# Substitutions in a nanobody modelled against a SigE family sigma factor

Target, a SigE family RNA polymerase sigma factor from Actinomycetes: MSHRDDDFVAYVDARGATLLRIARLLTAGDRHAAEDLVQTTLEKAYVAWPRIKRHDTQDAYVRSIMTRSAIDRTRRRQRRGEVLTDTVPESAHAPDGPEERDAVWSVLAALSARQRAVLVLRYYEDLSEAQIADALGCSPGTVKAHASRGVALMRELLADPSDLDATGPNR

Starting binder, a 115-residue nanobody (VHH): QLQLVESGGGLVQAGGSMRLSCAASRNVAFLVVGWHRQAPGKQRELVAKIFLGATLYADSVKGRFTISRDNTKNTVYLQMNSLKVEDTAVYYCAADPLNEPRAYWGQGTQVTVSS

In silico complex, binder last:
Amino acid sequence: MSHRDDDFVAYVDARGATLLRIARLLTAGDRHAAEDLVQTTLEKAYVAWPRIKRHDTQDAYVRSIMTRSAIDRTRRRQRRGEVLTDTVPESAHAPDGPEERDAVWSVLAALSARQRAVLVLRYYEDLSEAQIADALGCSPGTVKAHASRGVALMRELLADPSDLDATGPNR
Amino acid sequence: QLQLVESGGGLVQAGGSMRLSCAASRNVAFLVVGWHRQAPGKQRELVAKIFLGATLYADSVKGRFTISRDNTKNTVYLQMNSLKVEDTAVYYCAADPLNEPRAYWGQGTQVTVSS
Repeated sequence: MSHRDDDFVAYVDARGATLLRIARLLTAGDRHAAEDLVQTTLEKAYVAWPRIKRHDTQDAYVRSIMTRSAIDRTRRRQRRGEVLTDTVPESAHAPDGPEERDAVWSVLAALSARQRAVLVLRYYEDLSEAQIADALGCSPGTVKAHASRGVALMRELLADPSDLDATGPNR
Repeated sequence: QLQLVESGGGLVQAGGSMRLSCAASRNVAFLVVGWHRQAPGKQRELVAKIFLGATLYADSVKGRFTISRDNTKNTVYLQMNSLKVEDTAVYYCAADPLNEPRAYWGQGTQVTVSS
């Protein structure tokens, strides 16, 4: 009991910030969803921790839990906006800065959960197609298809040439 | 804090090639990184962007310019081939970190294409 707890706590201390960064990408910048995803991931990892026999496989195991949980979370939600939509009106003020930054996050949000997971693992975690296939429990061909479709969609959405222009060096 | 340092600019003959580098103070895989340029008397314009493997180019440079990144060196490159006099401008590297409120800009590097 306390031996396992100490080992797990050390892992969380060493990797928690990295896990949160991955979770923010997987949830397209939704801070609360990212925190919930990390919590869910760590709960599942704690239960499974005695079965992880080698320390060099801990990151791969936790990564697989997190990415699969992110995909499952999206499948269970009816509408992305429904949970956030409330009948209480917000202020009429329209801040200019958040919309520009939200536009970059909106590119990630337009991806399917599987496309987003594949691209995050490929380009943030530097995993091969085979490693991604293993982490997600699908074929390398499926990984390649999700990556190709995701990149194509992001390219179309990144076609806003003004998103960086107004904030030049003199800002 | 994110710092961007451009290098590689200079004078080149029309039809020539040049590679610009943008060294970032941290990993570039999380950044929307773009090259912009501003010719004298003109508005700054986007030249190319890269994010998570997706690339975008202005129509005026498609087929001639290639943006790429090397995550091990935290560097983004702009390979410019078949240069034209109208490519003469100050080229700026800019990065937008997804988890921060603003974009960061380099100081710019001059590219001059002579006929």

The site is largely helical. The nanobody's CDR2 loop lies against target Leu108, Tyr123, Met154 and Leu158, CDR3 meets target Val104 and Trp105, and CDR1 reaches target Leu25 and Tyr124. Residues are numbered sequentially along each chain, without an antibody numbering scheme.

All structures and binding outcomes are computed predictions, not measurements. Each step is compared with the baseline, the best design up to that point.

## 1. Asn99→Trp

Predicted binding strength for the Asn99→Trp variant is about level with that of the starting design. In CDR3, Asn99 only grazes target Arg21, Arg24, Arg101 and Trp105. The variant cannot be placed reliably, so it is unclear whether the indole ring finds a partner. The baseline keeps Asn99.

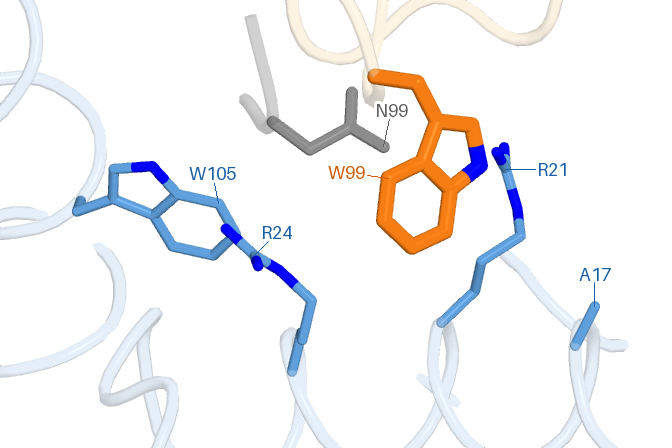
Asn99→Trp is laid onto the earlier pose near target Arg21, Arg24 and Trp105, with the old side chain gray, the new one orange and target residues blue. Dashes in these pictures mark polar contacts in a single prediction; the text counts only contacts that most of the models share.

## 2. Phe30→Gly

Checked in silico, Phe30→Gly looks like a large upgrade. The CDR1 phenylalanine rests against target Leu25 and Tyr124, which glycine scarcely reaches. Hydrogen bonds appear elsewhere, from framework Arg69 to the backbone of target Tyr123 and from framework Asn71 to target Asp126. Removing the ring, or freeing the loop's backbone, may let the framework settle closer. Gly30 is carried forward.

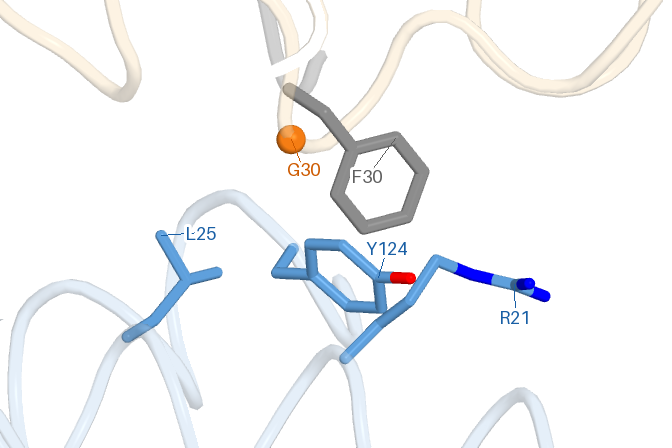
Phe30→Gly is shown with target Arg21, Leu25 and Tyr124.

## 3. Leu52→Glu

Introducing Leu52→Glu is predicted to lower binding sharply. Leu52 in CDR2 sits against target Tyr123 and Met154, and the variant has no dependable pose. A carboxylate is probably costly to bury in this largely nonpolar patch. Leu52 stays.

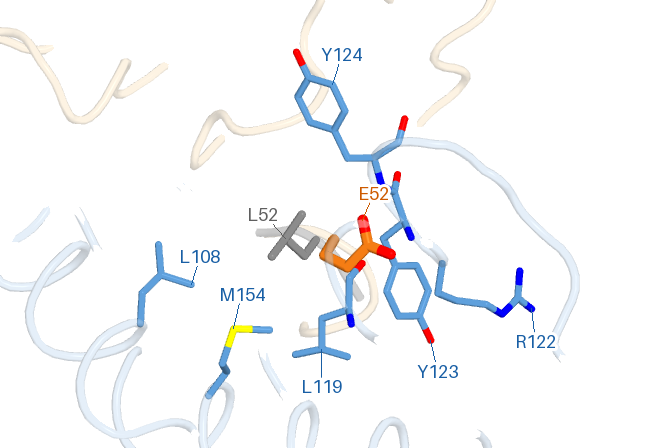
Leu52→Glu is overlaid on the earlier pose among target Leu108, Leu119, Tyr123 and Met154.

## 4. Leu52→Ala and Asp96→Trp

Together, Leu52→Ala and Asp96→Trp greatly lower computed affinity. In the baseline, Leu52 contacts target Tyr123 and Met154, while CDR3 Asp96 lies near the like charge of target Asp102. Alanine may leave a gap and tryptophan may crowd the interface, but the variant's placement is uncertain and the effects cannot be separated. Neither substitution is kept.

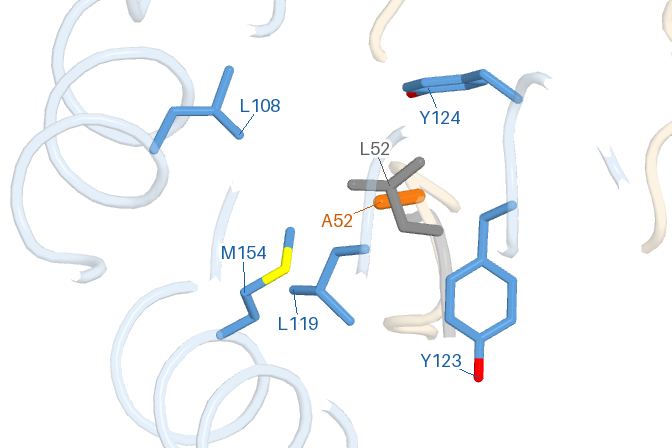
Leu52→Ala is shown with target Leu108, Leu119, Tyr123, Tyr124 and Met154.

## 5. Gly30→Asn

Modelled binding for the Gly30→Asn variant is far weaker than for the baseline. Gly30 just brushes target Leu25 and Tyr124, and no reliable pose emerges with asparagine. Both an aromatic and a polar residue fare much worse than glycine, suggesting that the position needs minimal bulk or glycine's backbone freedom. Gly30 remains.

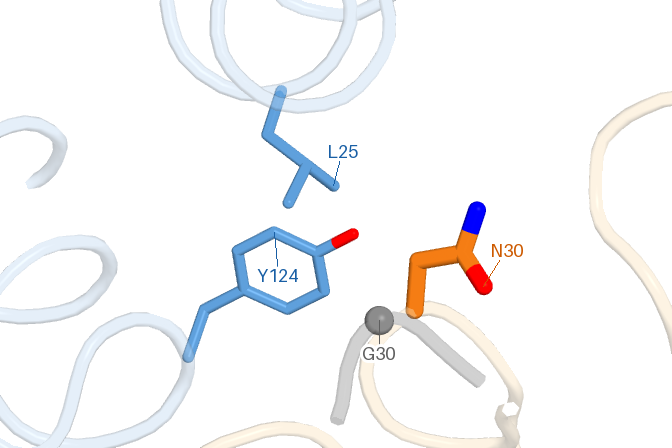
Gly30→Asn is shown beside target Leu25 and Tyr124.

## 6. Ala54→Ile

In silico, Ala54→Ile looks like a large downgrade. Ala54 in CDR2 touches target Met154, whereas isoleucine also reaches target Val151, Arg155 and Leu158, and the pose shifts. The branched side chain may gain these contacts by pushing the binder out of a better overall fit. The baseline keeps Ala54.

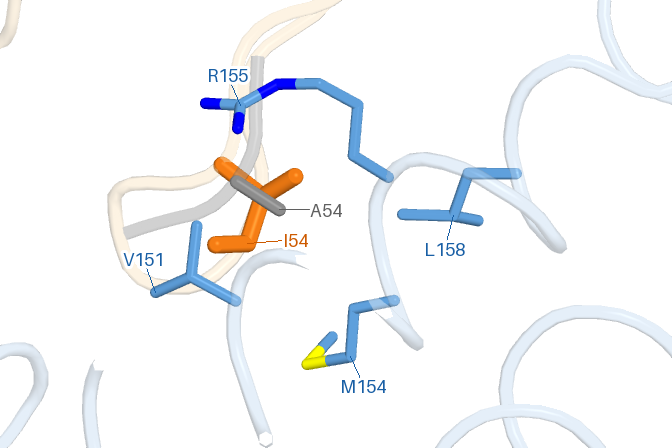
Ala54→Ile is shown with target Val151, Met154, Arg155 and Leu158.

## 7. Ala94→Tyr and Leu98→Met

Introducing Ala94→Tyr and Leu98→Met into CDR3 is expected to lower binding. Neither residue at position 94 makes steady contact with the target. Met98 preserves leucine's packing against target Val104 and Trp105 but loses the backbone hydrogen bond to that tryptophan. The bond from binder Arg69 to target Tyr123 also disappears. These losses could explain the decline, though either substitution might cause them. Both are dropped.

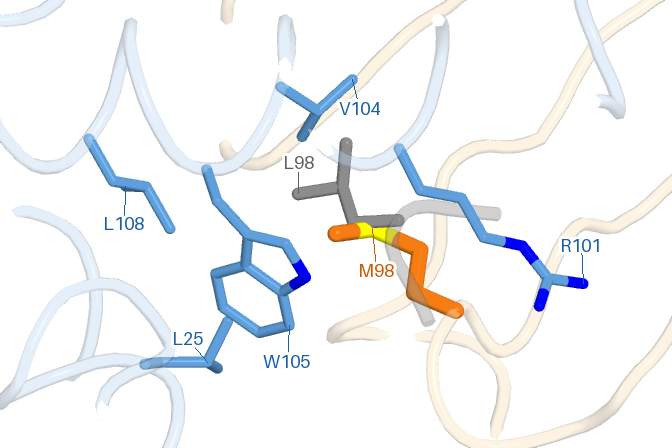
Leu98→Met is shown with target Arg101, Val104, Trp105 and Leu108.

## 8. Asp96→Leu

Asp96→Leu raises this binder's predicted affinity. The CDR3 aspartate sits close to target Asp102, while leucine lies against target Leu164. Binder Val32 also gains contact with Leu164, and framework Trp105 with target Pro169. Relief of charge repulsion, together with added nonpolar packing, is a plausible cause. Leu96 joins the baseline.

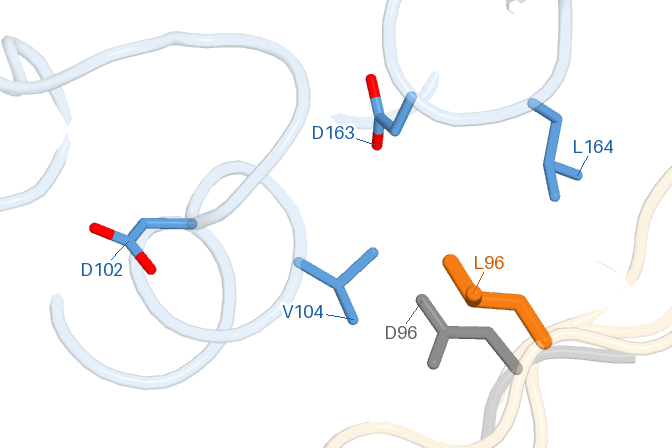
Asp96→Leu is shown with target Asp102, Val104, Asp163 and Leu164.

## 9. Lys49→Phe and Leu98→Arg

With Lys49→Phe and Leu98→Arg, predicted binding strength falls far below the baseline. Lys49 in CDR2 hydrogen-bonds to the backbone of target Leu158 and touches target Leu164, while Leu98 rests on target Val104 and Trp105. The variant yields no trustworthy pose. Phenylalanine cannot supply lysine's hydrogen bond, and arginine brings charge to a nonpolar surface, so either could be responsible. Neither is retained.

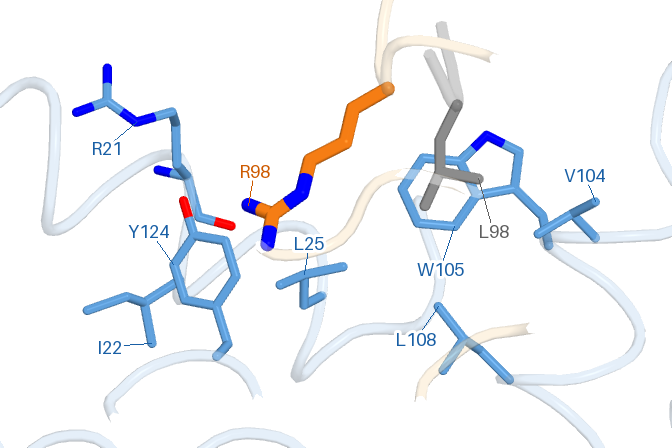
Leu98→Arg is superimposed on the earlier pose near target Leu25, Val104, Trp105 and Leu108.

## 10. Asn99→Asp and Pro101→Asp

Assessed computationally, Asn99→Asp with Pro101→Asp looks like an upgrade. In CDR3, Asn99 skims target Arg24 and Trp105, and Asp99 skims only Arg24. Pro101 hardly meets target Glu100, whereas Asp101 forms a salt bridge with target Arg101.

The pose also shifts. Binder Lys49 exchanges its hydrogen bond to target Leu158 for a salt bridge with target Glu100, binder Leu56 gains packing against target Arg155 and Leu158, and binder Val32 leaves target Leu164. Acidic side chains probably suit the nearby arginines, although this step isolates neither substitution. Both are carried forward.

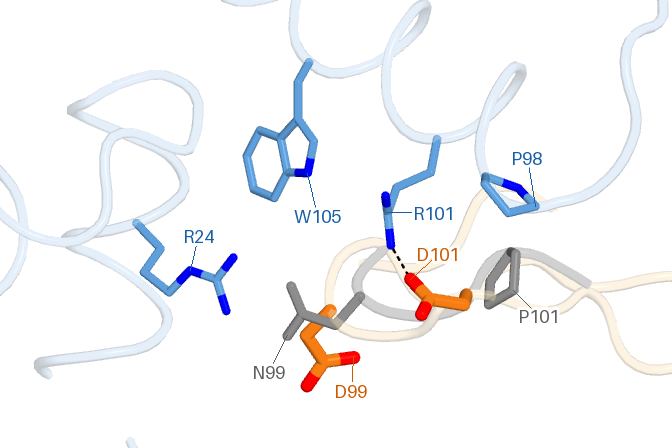
Pro101→Asp and Asn99→Asp are shown with target Arg24, Pro98, Arg101 and Trp105.

## 11. Phe51→Leu

Introducing Phe51→Leu is predicted to weaken binding greatly. The CDR2 ring spans target Val104, Leu108, Met154 and Leu158, of which leucine retains only Met154. Binder Leu56 also loses target Arg155, and binder Leu98 loses target Arg101. Hydrophobicity alone seems insufficient, as bridging this patch apparently takes the breadth of the ring. Phe51 stays.

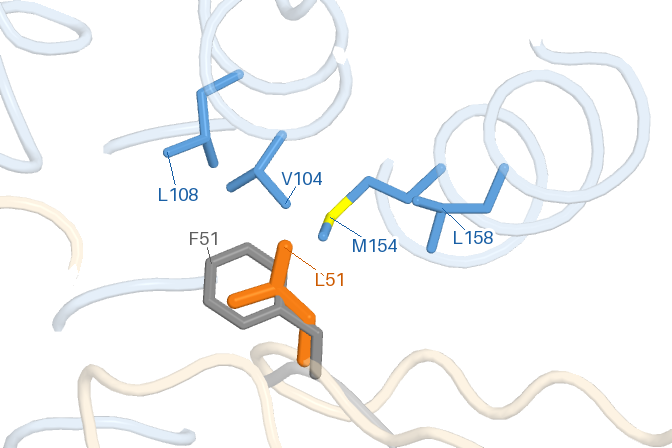
Phe51→Leu is shown among target Val104, Leu108, Met154 and Leu158.

## 12. Asp101→Tyr

Asp101→Tyr lowers the binder's modelled affinity. Tyrosine replaces the salt bridge to target Arg101 with packing against that arginine and target Pro98. Binder Lys49 loses its bridge to target Glu100, and binder Leu98 its contact with target Arg101. The new packing appears not to repay the lost charge pairing. The baseline keeps Asp101.

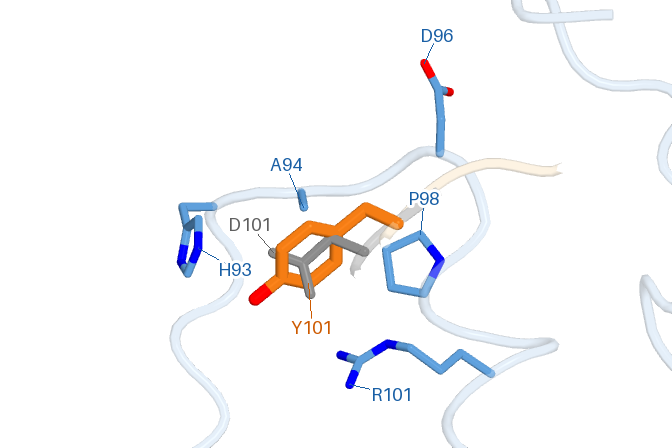
Asp101→Tyr is shown with target His93, Ala94, Asp96, Pro98 and Arg101.

## 13. Asp99→Gly

Computed binding strength for the Asp99→Gly variant is lower than for the baseline. Direct contacts explain little, since both residues only graze target Arg24 and glycine adds just a faint contact with target Trp105.

The pose moves, however. Binder Lys49 returns from target Glu100 to the backbone of target Leu158, binder Leu96 leaves target Glu100 and Arg101, and binder Val32 and His36 meet target Leu164. Aspartate may favor the baseline pose through longer-range attraction or a less flexible loop. Asp99 is retained.

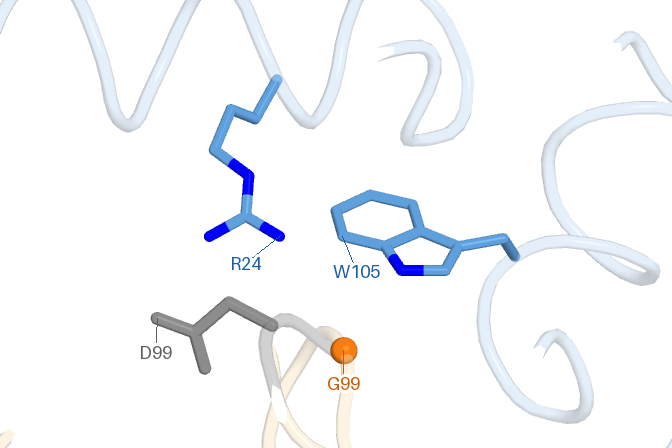
Asp99→Gly is shown beside target Arg24 and Trp105.

## 14. Val32→Ile and Phe51→Arg

In silico, Val32→Ile with Phe51→Arg looks like a major downgrade. In CDR1, Ile32 keeps valine's contact with target Val104 and adds target Glu100. Arg51 forms a salt bridge with that glutamate, lies against target Leu158 and hydrogen-bonds to its backbone, but gives up target Val104, Leu108 and Met154.

Binder Leu52 gains target Leu108, while binder Leu56 loses target Arg155, Leu158 and Ala159. Lost nonpolar packing is a likely cause, consistent with step 11, though a contribution from Ile32 cannot be excluded. Neither substitution is kept.

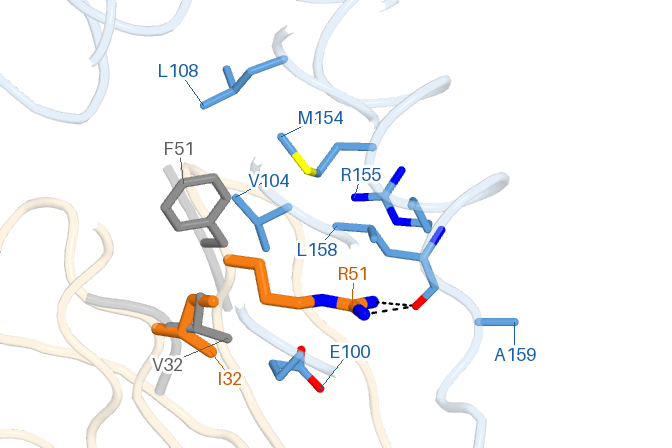
Phe51→Arg and Val32→Ile are shown with target Glu100, Val104, Leu108, Met154 and Leu158.

## 15. Leu96→Tyr

Introducing Leu96→Tyr is expected to reduce binding sharply. In the current pose, Leu96 lies against target Glu100 and Arg101, whereas tyrosine holds no lasting contact. Binder Lys49 loses its salt bridge, and binder Leu56 and Leu98 lose target Arg155 and Arg101, respectively. The larger, rigid ring may not fit the space that leucine occupies. Leu96 stays.

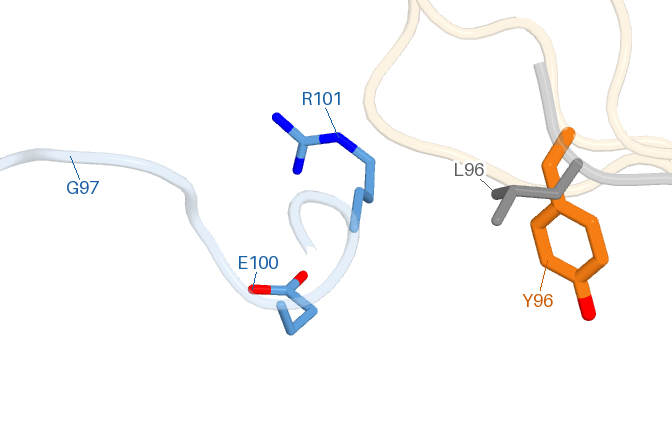
Leu96→Tyr is shown with target Gly97, Glu100 and Arg101.

## The best design and what the target favors

The best design carries Phe30→Gly, Asp96→Leu, Asn99→Asp and Pro101→Asp. It is predicted to bind far better than the starting design, and its interface is modelled with confidence.

Final sequence: QLQLVESGGGLVQAGGSMRLSCAASRNVAGLVVGWHRQAPGKQRELVAKIFLGATLYADSVKGRFTISRDNTKNTVYLQMNSLKVEDTAVYYCAALPLDEDRAYWGQGTQVTVSS

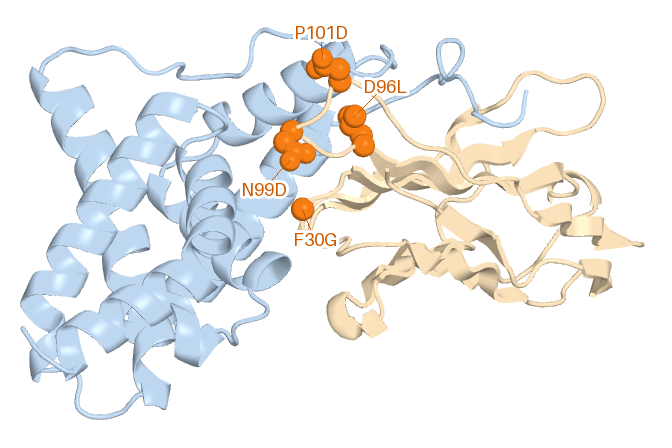
The whole final complex is shown with the target pale blue, the binder pale orange and the side chains that differ from the start as orange spheres.

The predictions favor a closely fitted nonpolar center. Aromatic Phe51 of the binder spans target Val104, Leu108, Met154 and Leu158, with binder Leu52 against target Tyr123 and Met154, and a small Ala54 and an aliphatic Leu56 alongside. In CDR3, Leu98 covers target Val104 and Trp105 and makes a backbone hydrogen bond to the latter, while Leu96 is preferred to both aspartate and tyrosine.

Around this center, the models favor complementary polar groups. Binder Lys49 pairs with target Glu100, binder Asp101 pairs with target Arg101, and binder Asp99 lies near target Arg24. Glycine at binder position 30 appears to let framework Arg69 and Asn71 reach target Tyr123 and Asp126.

The predictions argue against a side chain at binder position 30, added bulk at 54, a smaller residue at 51, charge within the nonpolar center, and loss of the acids at 99 and 101. Extra local contacts do not appear to help when they displace the rest of the interface.